A phenylalanine juts from one helix of the target, the DGCR6 protein from Oppiidae mites, offering its aromatic ring in a site that mixes hydrophobic and charged side chains. The binder is a 63-residue miniprotein. Every structure and effect on binding here is a computed estimate, plausible but unmeasured.

Target sequence: MNNYLTSDTSADELIRKESLQQRHYQLQNELQQMAQELPNLYQQRMPYELLSNLANCLLDTSIGQIVTGLKDIQHITEKTLFERRMRAVGHFREMKVEQQKKHRLALQDRSMTPEMVAHEERKLDRHIDDETNKIDMKTITELDQAVSEQQLTLERAGVPGFYVTSNPTEIQLQRYILDFIVRTCTDQTQQ

Starting binder: MARRISRRRRRAALRVLRAMSKSPRRRFSGPGASEVMKLLTAILYSDDDDEEELVEEALALIE

Computed backbone of the complex, before any changes:
Amino acid sequence: MNNYLTSDTSADELIRKESLQQRHYQLQNELQQMAQELPNLYQQRMPYELLSNLANCLLDTSIGQIVTGLKDIQHITEKTLFERRMRAVGHFREMKVEQQKKHRLALQDRSMTPEMVAHEERKLDRHIDDETNKIDMKTITELDQAVSEQQLTLERAGVPGFYVTSNPTEIQLQRYILDFIVRTCTDQTQQ
Amino acid sequence: MARRISRRRRRAALRVLRAMSKSPRRRFSGPGASEVMKLLTAILYSDDDDEEELVEEALALIE
């Protein structure tokens, strides 16, 4: 009577643990090398513990997918806001063209004086300035919302160093962390 | 009602946005437009030393 070996499950689990430990050490080393490229101010804010926690986080391959998706969303948001603004500017240009056309005819038939035309042109210019300011303030608010939503998403995903902040140094540090994630995930997906 | 973005950063970003509207007859498309929008985001969170450089870089792309 042939008996099968009883403990293949234990050997498989040990191999998996050793593979994860090797990958963690590889990620840790890569992150340390990238951090050494940073300006000294940011190197001081990237201690070993942060990079070790980041390497551990990156063992979950879904983190790289989340970061890549967020970069795509940021590009789409920037493009959408730009195109919305250009459509508004196009509408304002059309209004000025139509006013100029009406004023040319009004001068020809003498229903308006040059002074009346100039007054209406200044009034339209002021209106367009006011509307443009409103659109630009909204654009700034929406860009800021996109940044804070990205920070929240990464925080909820458990990425070390992410939380909602508007502090310039903290945001630049978060940008470096995102760059590290993208660079490590690009290299590792080729296995 | 606290504001996340300082008034100084907001005004710097508005300066760039207004320059985009005043660029005469130039079509503002392709890589330059995308880079200006990236610079707007960077301006919103810049420190005082970087702000002026970022604004100047964005204005140069608009010309």
């Amino acid at each position: 009577m042939n008996n099968y070996l009883t403990s293949d499950t234990s050997a498989d689990e040990l191999i998996r643990k050793e593979s994860l430990q090797q990958r963690h050490y590889q990620l840790q080393n890569e992150l340390q090398q990238m951090a050494q490229e940073l300006p000294n101010l940011y190197q001081q804010r990237m201690p070993y513990e942060l990079l070790s926690n980041l390497a551990n986080c990156l063992l979950d391959t879904s983190i790289g997918q989340i970061v890549t998706g967020l970069k795509d969303i940021q590009h789409i948001t920037e493009k959408t806001l730009f195109e919305r603004r250009m459509r508004a500017v196009g509408h304002f240009r059309e209004m000025k063209v139509e006013q100029q056309k009406k004023h040319r005819l009004a001068l020809q038939d003498r229903s308006m004086t040059p002074e009346m035309v100039a007054h209406e042109e200044r009034k339209l210019d002021r209106h367009i300035d006011d509307e443009t300011n409103k659109i630009d303030m909204k654009t700034i608010t929406e860009l800021d919302q996109a940044v804070s939503e990205q920070q929240l998403t990464l925080e909820r995903a458990g990425v070390p160093g992410f939380y909602v902040t508007s502090n310039p140094t903290e945001i630049q540090l978060q940008r470096y962390i995102l760059d590290f994630i993208v660079r490590t995930c690009t290299d590792q997906t080729q296995q | 009602m606290a504001r996340r973005i300082s008034r100084r950063r907001r005004r710097a970003a508005l300066r760039v946005l207004r320059a985009m509207s005043k660029s005469p007859r130039r079509r503002f498309s392709g890589p330059g437009a995308s880079e200006v929008m990236k610079l707007l985001t960077a301006i919103l969170y810049s420190d005082d030393d970087d702000e002026e450089e970022l604004v100047e870089e964005a204005l140069a792309l608009i010309e």

That phenylalanine is the target's Phe82. All mutations are in the binder, and each variant is built from and compared with the reference, meaning the best design so far.

## Variant 1

Problem: What do the loop mutations I5Y and D47I do to the starting design?

Solution: The variant ranks far lower. Binder Ile5 lies against target Asp144, while binder Asp47 has no steady partner. With a bulkier ring and one less charge, the binder cannot be placed reliably, so no new contacts explain the drop.

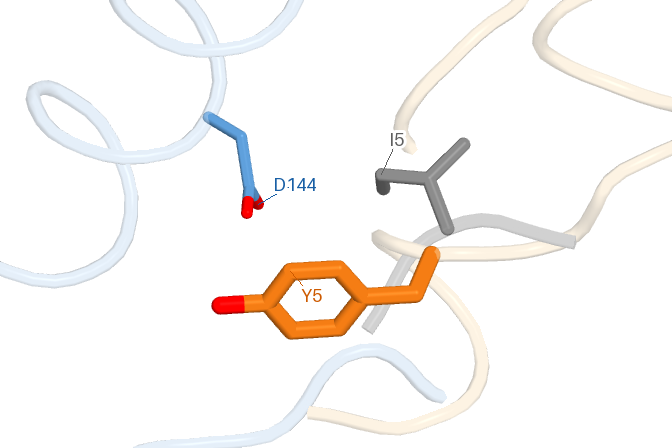
I5Y beside target Asp144, with the old side chain gray, the new one orange and the target blue. Only one of the repeated predictions is pictured each time, with dashes for its possible hydrogen bonds; the description keeps to bonds found in a majority of the models.

## Variant 2

Problem: How does the binder fare with L17K in helix 1 and L44A in helix 2?

Solution: Predicted affinity decreases sharply. Both leucines touch target Ile140, and binder Leu44 also meets target Leu143. The variant has no dependable pose, perhaps because adding charge and removing bulk leave this hydrophobic patch poorly covered.

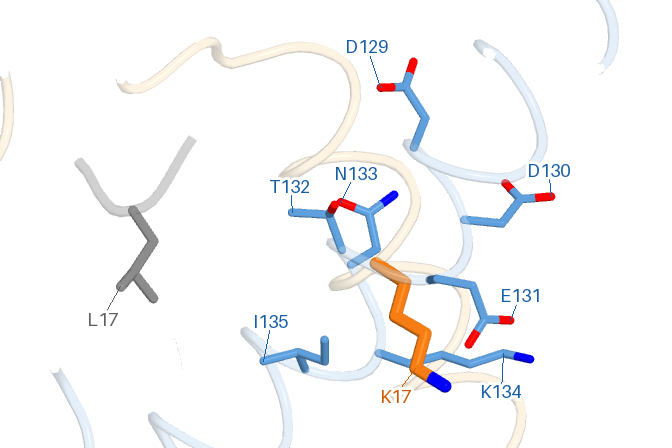
L17K with the target stretch from Asp129 to Ile135.

## Variant 3

Problem: What follows from F28Y in a loop and A33I in helix 2?

Solution: The ranking is essentially unchanged, and the reference stays. Both positions touch target Phe82 before and after, and the tyrosine also reaches target Met86. This edge seems to accept larger side chains.

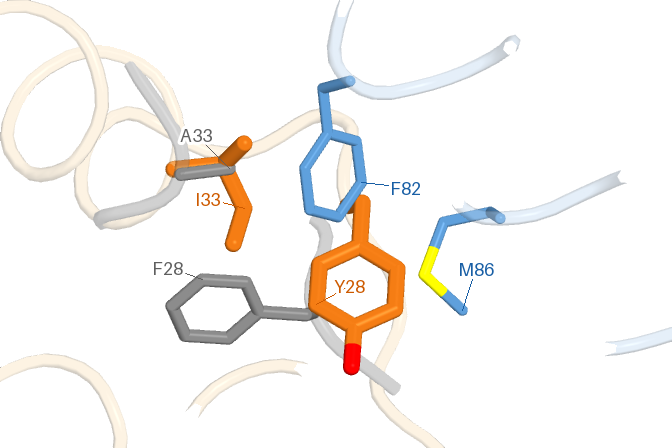
F28Y and A33I near target Phe82 and Met86.

## Variant 4

Problem: Helix 1 takes L14T and R18H. How does it rank?

Solution: The calculation strongly disfavors the pair and finds no convincing pose. In the reference, binder Leu14 rests on target Asp136, Met137 and Ile140, while binder Arg18 forms a salt bridge with target Asp129 and a hydrogen bond with Asn133. Threonine and histidine both favor helices less, a possible cause.

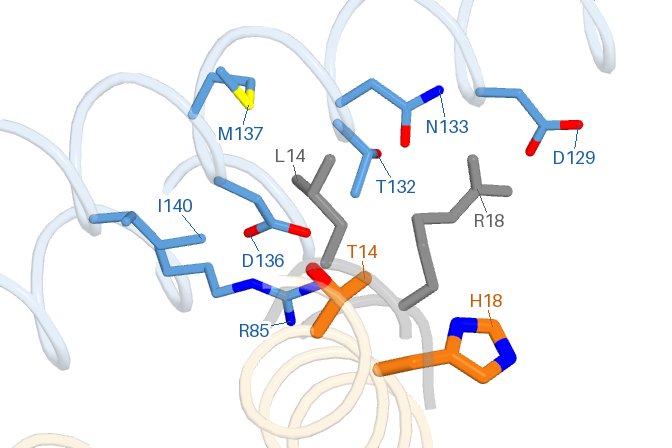
L14T and R18H with target Asp129, Asn133, Met137 and Ile140.

## Variant 5

Problem: What happens with M37N in helix 2 and S46Y in the following loop?

Solution: The variant is predicted to bind far worse, and its placement is uncertain. Binder Met37 lies against target Glu78 and Phe82, whereas binder Ser46 only grazes target Pro168. Short, polar asparagine may replace methionine poorly, though the mutations are not separated.

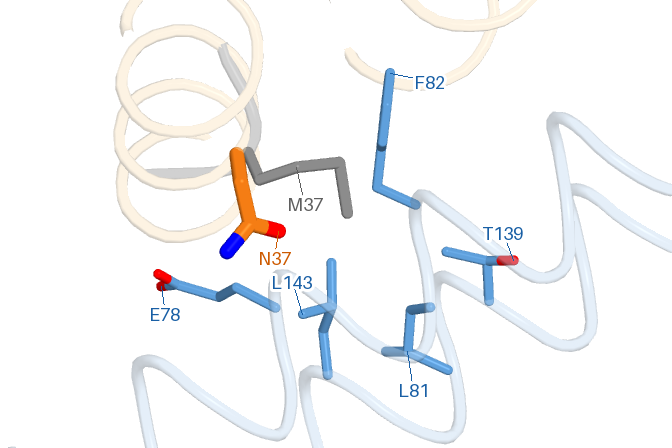
M37N among target Glu78, Leu81, Phe82 and Leu143.

## Variant 6

Problem: Do L17P and D47Y help or hurt?

Solution: They underperform badly in silico, leaving no trustworthy pose. Binder Leu17 touches target Arg85, Asp136 and Ile140, and its backbone hydrogen-bonds to that arginine. Proline probably distorts the helix presenting these contacts; the loop tyrosine's share is unknown.

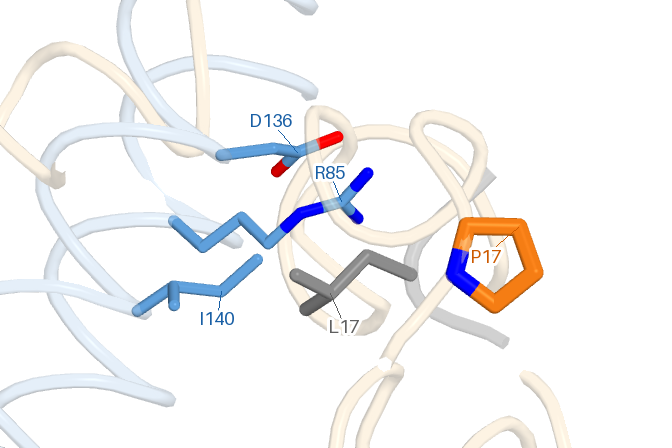
L17P near target Arg85, Asp136 and Ile140.

## Variant 7

Problem: What comes of A13G in helix 1 with L40F in helix 2?

Solution: This variant ranks much lower and lacks a settled pose. Binder Ala13 touches target Ile140, and binder Leu40 just brushes target Leu143. Glycine may loosen its helix, or the larger ring may crowd its neighbors.

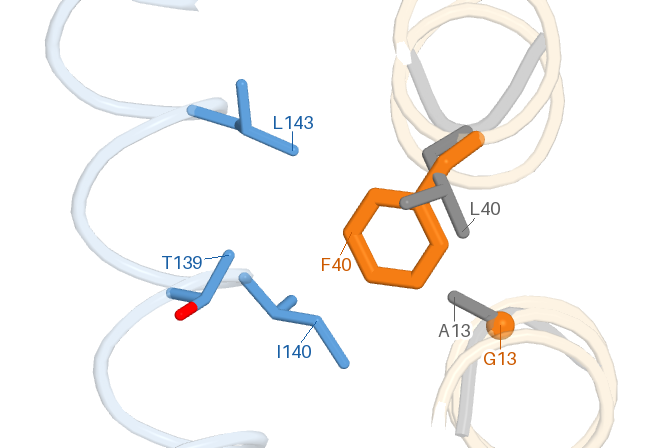
A13G and L40F beside target Thr139, Ile140 and Leu143.

## Variant 8

Problem: How do R10I and L17F, both in helix 1, compare with the reference?

Solution: Predicted affinity decreases greatly. Binder Arg10 originally leans on target Met137, and binder Leu17 on target Ile140 and its surroundings. Hydrophobic replacements look reasonable for those partners, and without a reliable pose the contacts do not explain the loss.

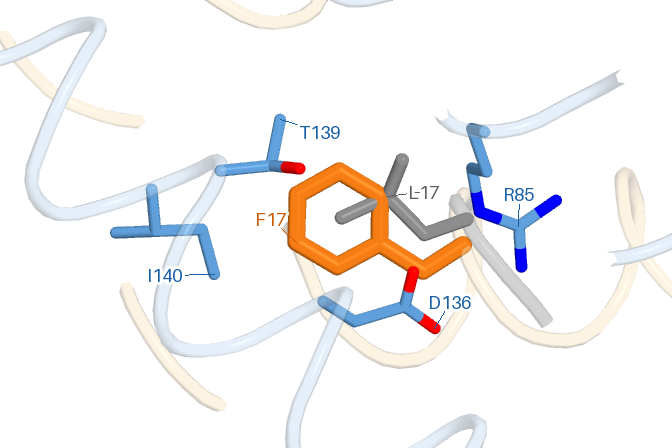
L17F with target Arg85, Asp136, Thr139 and Ile140.

## Variant 9

Problem: What is the effect of S21E in helix 1 plus M37I?

Solution: The pair is heavily disfavored by the calculation, with no clear binding mode. Binder Ser21 hydrogen-bonds to target Arg85 in the reference. Glutamate may be too long there despite its complementary charge, or branched isoleucine may fit target Glu78 and Phe82 less well than flexible methionine.

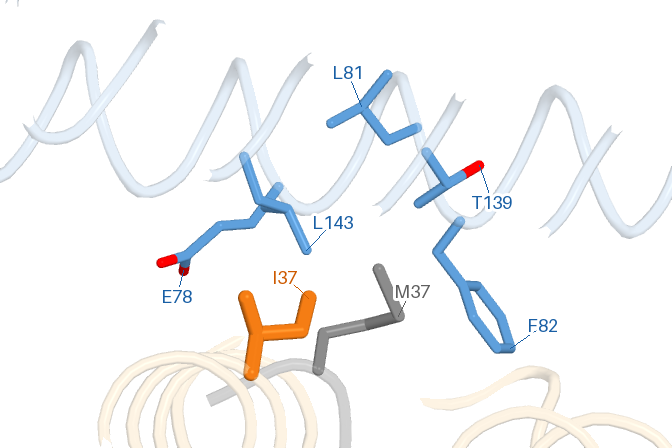
M37I among target Glu78, Leu81, Phe82 and Leu143.

## Variant 10

Problem: Where does a variant with the helix mutations L14I, M20Y and T41L rank?

Solution: It ranks far lower, and its contacts cannot be read reliably. Beforehand, binder Leu14 sits by target Met137, binder Met20 touches target Phe82, and binder Thr41 skims the interface. Each replacement alters branching or bulk, so any might disturb the fit.

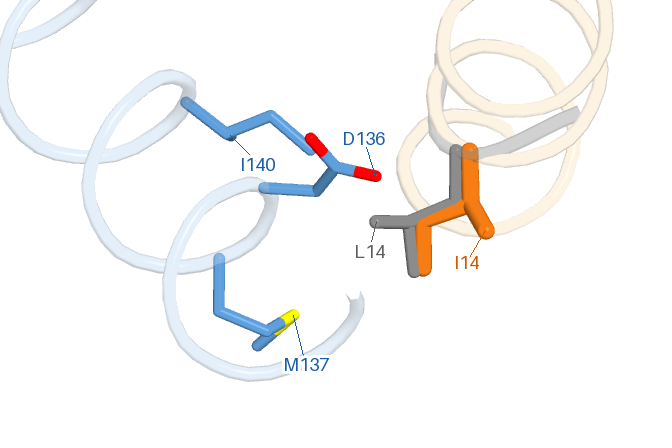
L14I beside target Asp136, Met137 and Ile140.

## Variant 11

Problem: What if R4N, in the opening loop, accompanies R10W?

Solution: Binding is predicted to be much worse, with no credible pose. Binder Arg4 forms a salt bridge with target Asp144 and a hydrogen bond to the target's Thr165 backbone. Asparagine lacks that charge and reach, and tryptophan may be too bulky beside target Met137.

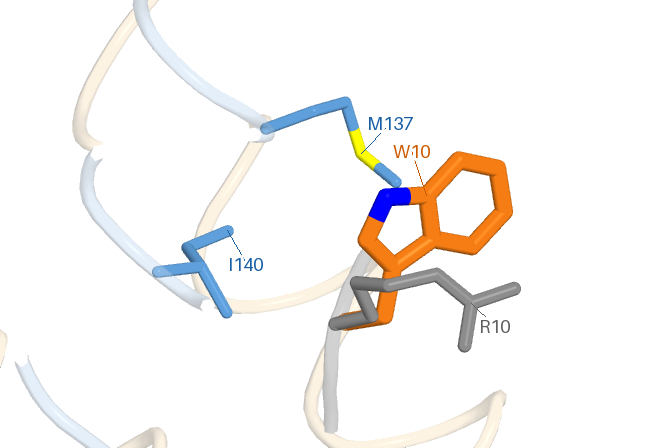
R10W near target Met137 and Ile140.

## Variant 12

Problem: How do L14N, M37L and D47N perform together?

Solution: They underperform by a wide margin in silico, and the pose is unresolved. Asparagine shortens the side chain facing target Met137, while leucine puts a branch where methionine meets target Phe82. Either could matter, as could the loop's lost charge.

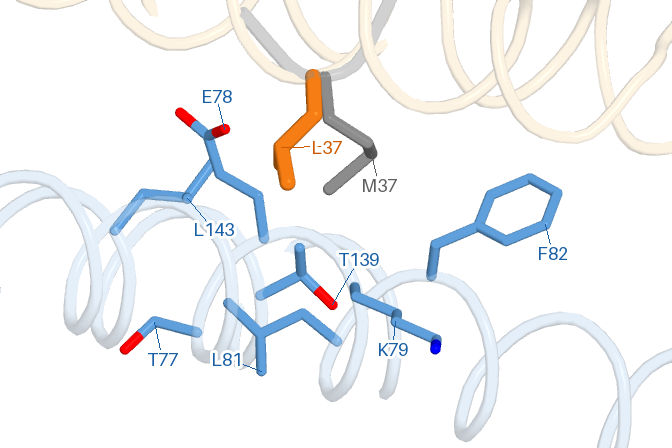
M37L with target Glu78, Leu81, Phe82 and Leu143.

## Variant 13

Problem: What results from pairing R4T with R18H?

Solution: Predicted affinity decreases steeply, and no firm pose emerges. Both mutations remove arginines that pair with target aspartates, Asp144 and Asp129 respectively. Less positive charge facing this acidic helix is a plausible cause.

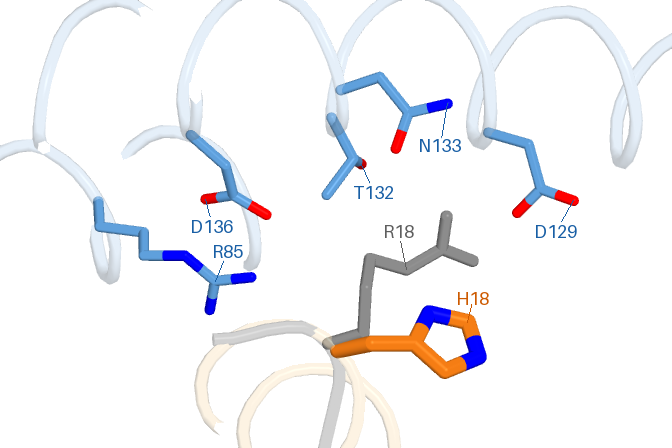
R18H near target Asp129, Thr132 and Asn133.

## Variant 14

Problem: How does the combination of R10I, L14K and L17F fare?

Solution: It ranks far higher and becomes the reference. Binder Ile10 covers target Ile140 as well as Met137. Binder Lys14 keeps target Met137 but trades leucine's other contacts for a hydrogen bond to target Asn133. Binder Phe17 retains its predecessor's contacts and adds target Thr139. Meanwhile, binder Ala13 and Arg18 lose their earlier contacts, so those appear dispensable here.

Only L14K separates this from variant 8, making lysine decisive in this background. Its long chain and charged tip may suit the boundary between hydrophobic and polar surface.

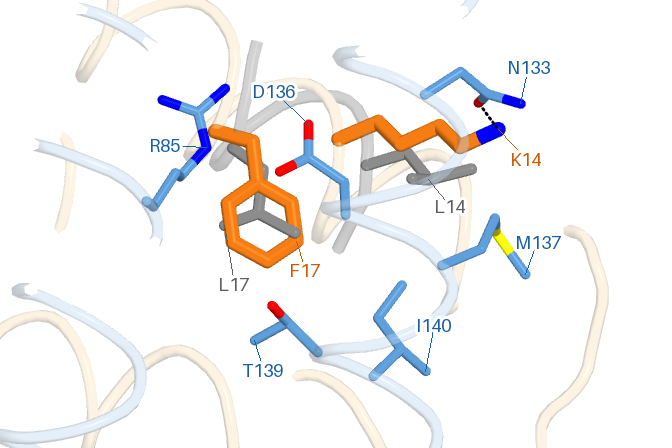
L14K and L17F with target Arg85, Asn133, Met137, Thr139 and Ile140.

## Variant 15

Problem: What do P31A and A33M do near the start of helix 2?

Solution: The variant is predicted to bind better, and both mutations carry forward. Binder Met33 keeps alanine's contact with target Phe82 and extends to Glu83. Binder position 31 has no steady partner either way, though alanine may suit the helix. Elsewhere, binder Arg25, Val36 and Lys38 gain target Met86, Phe82 and Glu78 respectively, while binder Lys14 leaves target Met137.

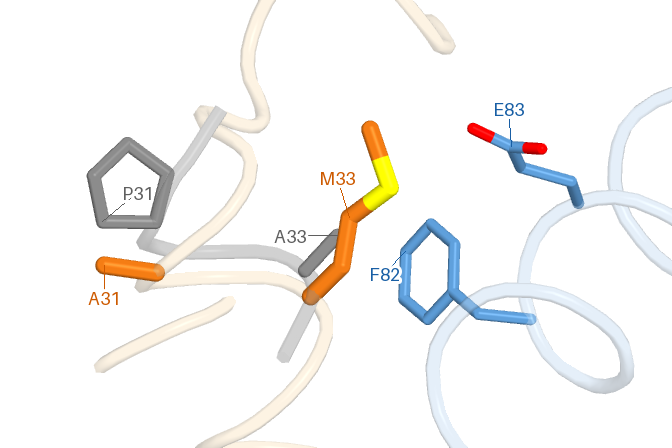
P31A and A33M with target Phe82 and Glu83.

## Variant 16

Problem: How does the calculation treat P24K in a loop and G30E in helix 2?

Solution: It favors the pair, making this the new reference. Where glycine has no steady contact, binder Glu30 hydrogen-bonds to target His75 and forms a salt bridge with target Lys79. Binder Lys24 loses proline's faint touch on target Met86, so the charge pairing is the likelier, though unisolated, cause. Binder Met20 also picks up target Arg85 and Met86 as binder Phe17 and Arg25 give up that packing.

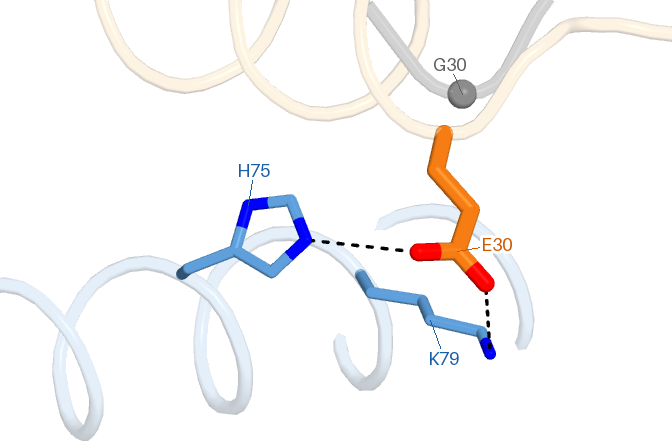
G30E beside target His75 and Lys79.

## Variant 17

Problem: What happens with F17L, M33Q and, in helix 3, E51A?

Solution: The variant ranks lower, so the reference stands. Binder Leu17 regains packing against target Arg85 but misses Thr139. Binder Gln33 keeps target Phe82 but loses Lys79 and Glu83, and binder position 51 still has no steady partner. Helix 1 gains some packing elsewhere, while binder Glu30, Val36 and Lys38 lose some. A looser fit along helix 2 may outweigh the gains.

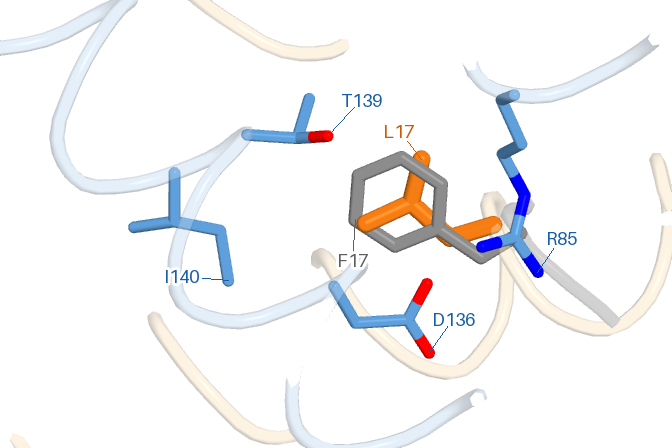
F17L near target Arg85, Asp136, Thr139 and Ile140.

## What this target wants

The best design is variant 16, which carries R10I, L14K, L17F, P24K, G30E, P31A and A33M. It ranks far above the start, with a confidently predicted interface.

Final binder: MARRISRRRIRAAKRVFRAMSKSKRRRFSEAGMSEVMKLLTAILYSDDDDEEELVEEALALIE

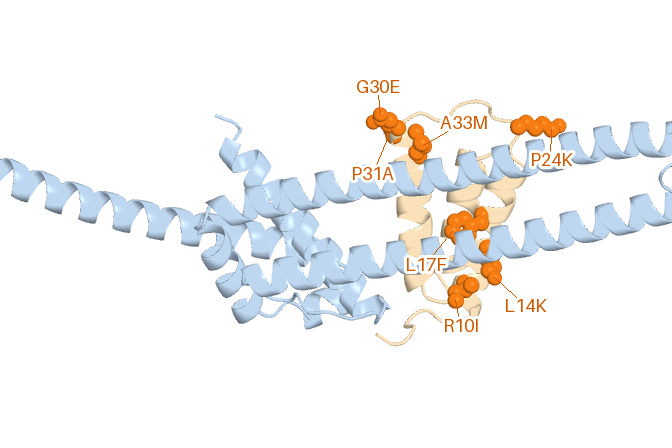
The final complex, with the target pale blue, the binder pale orange and side chains that differ from the start as orange spheres.

The predictions favor hydrophobic cover over two target patches. Binder Met20, Phe28, Met33, Val36 and Met37 surround target Phe82. Binder Ile10, Phe17 and Leu44 cover target Ile140, although the first two are favored only alongside Lys14.

Around these patches, the favored design supplies matching charges and hydrogen bonds. Binder Arg4 and Tyr45 engage target Asp144, binder Lys14 meets target Asn133, and the binder's small Ser21 bonds to target Arg85. Binder Glu30 pairs with target His75 and Lys79, while binder Ser34 and Lys38 hold target Glu78.

The predictions disfavor variants with lysine or proline at binder position 17, threonine, isoleucine or asparagine at 14, or the tested replacements for Arg4, Arg18 and Met37. Each comes with other mutations, so these are cautions about combinations. A single neighboring side chain can reverse a predicted outcome.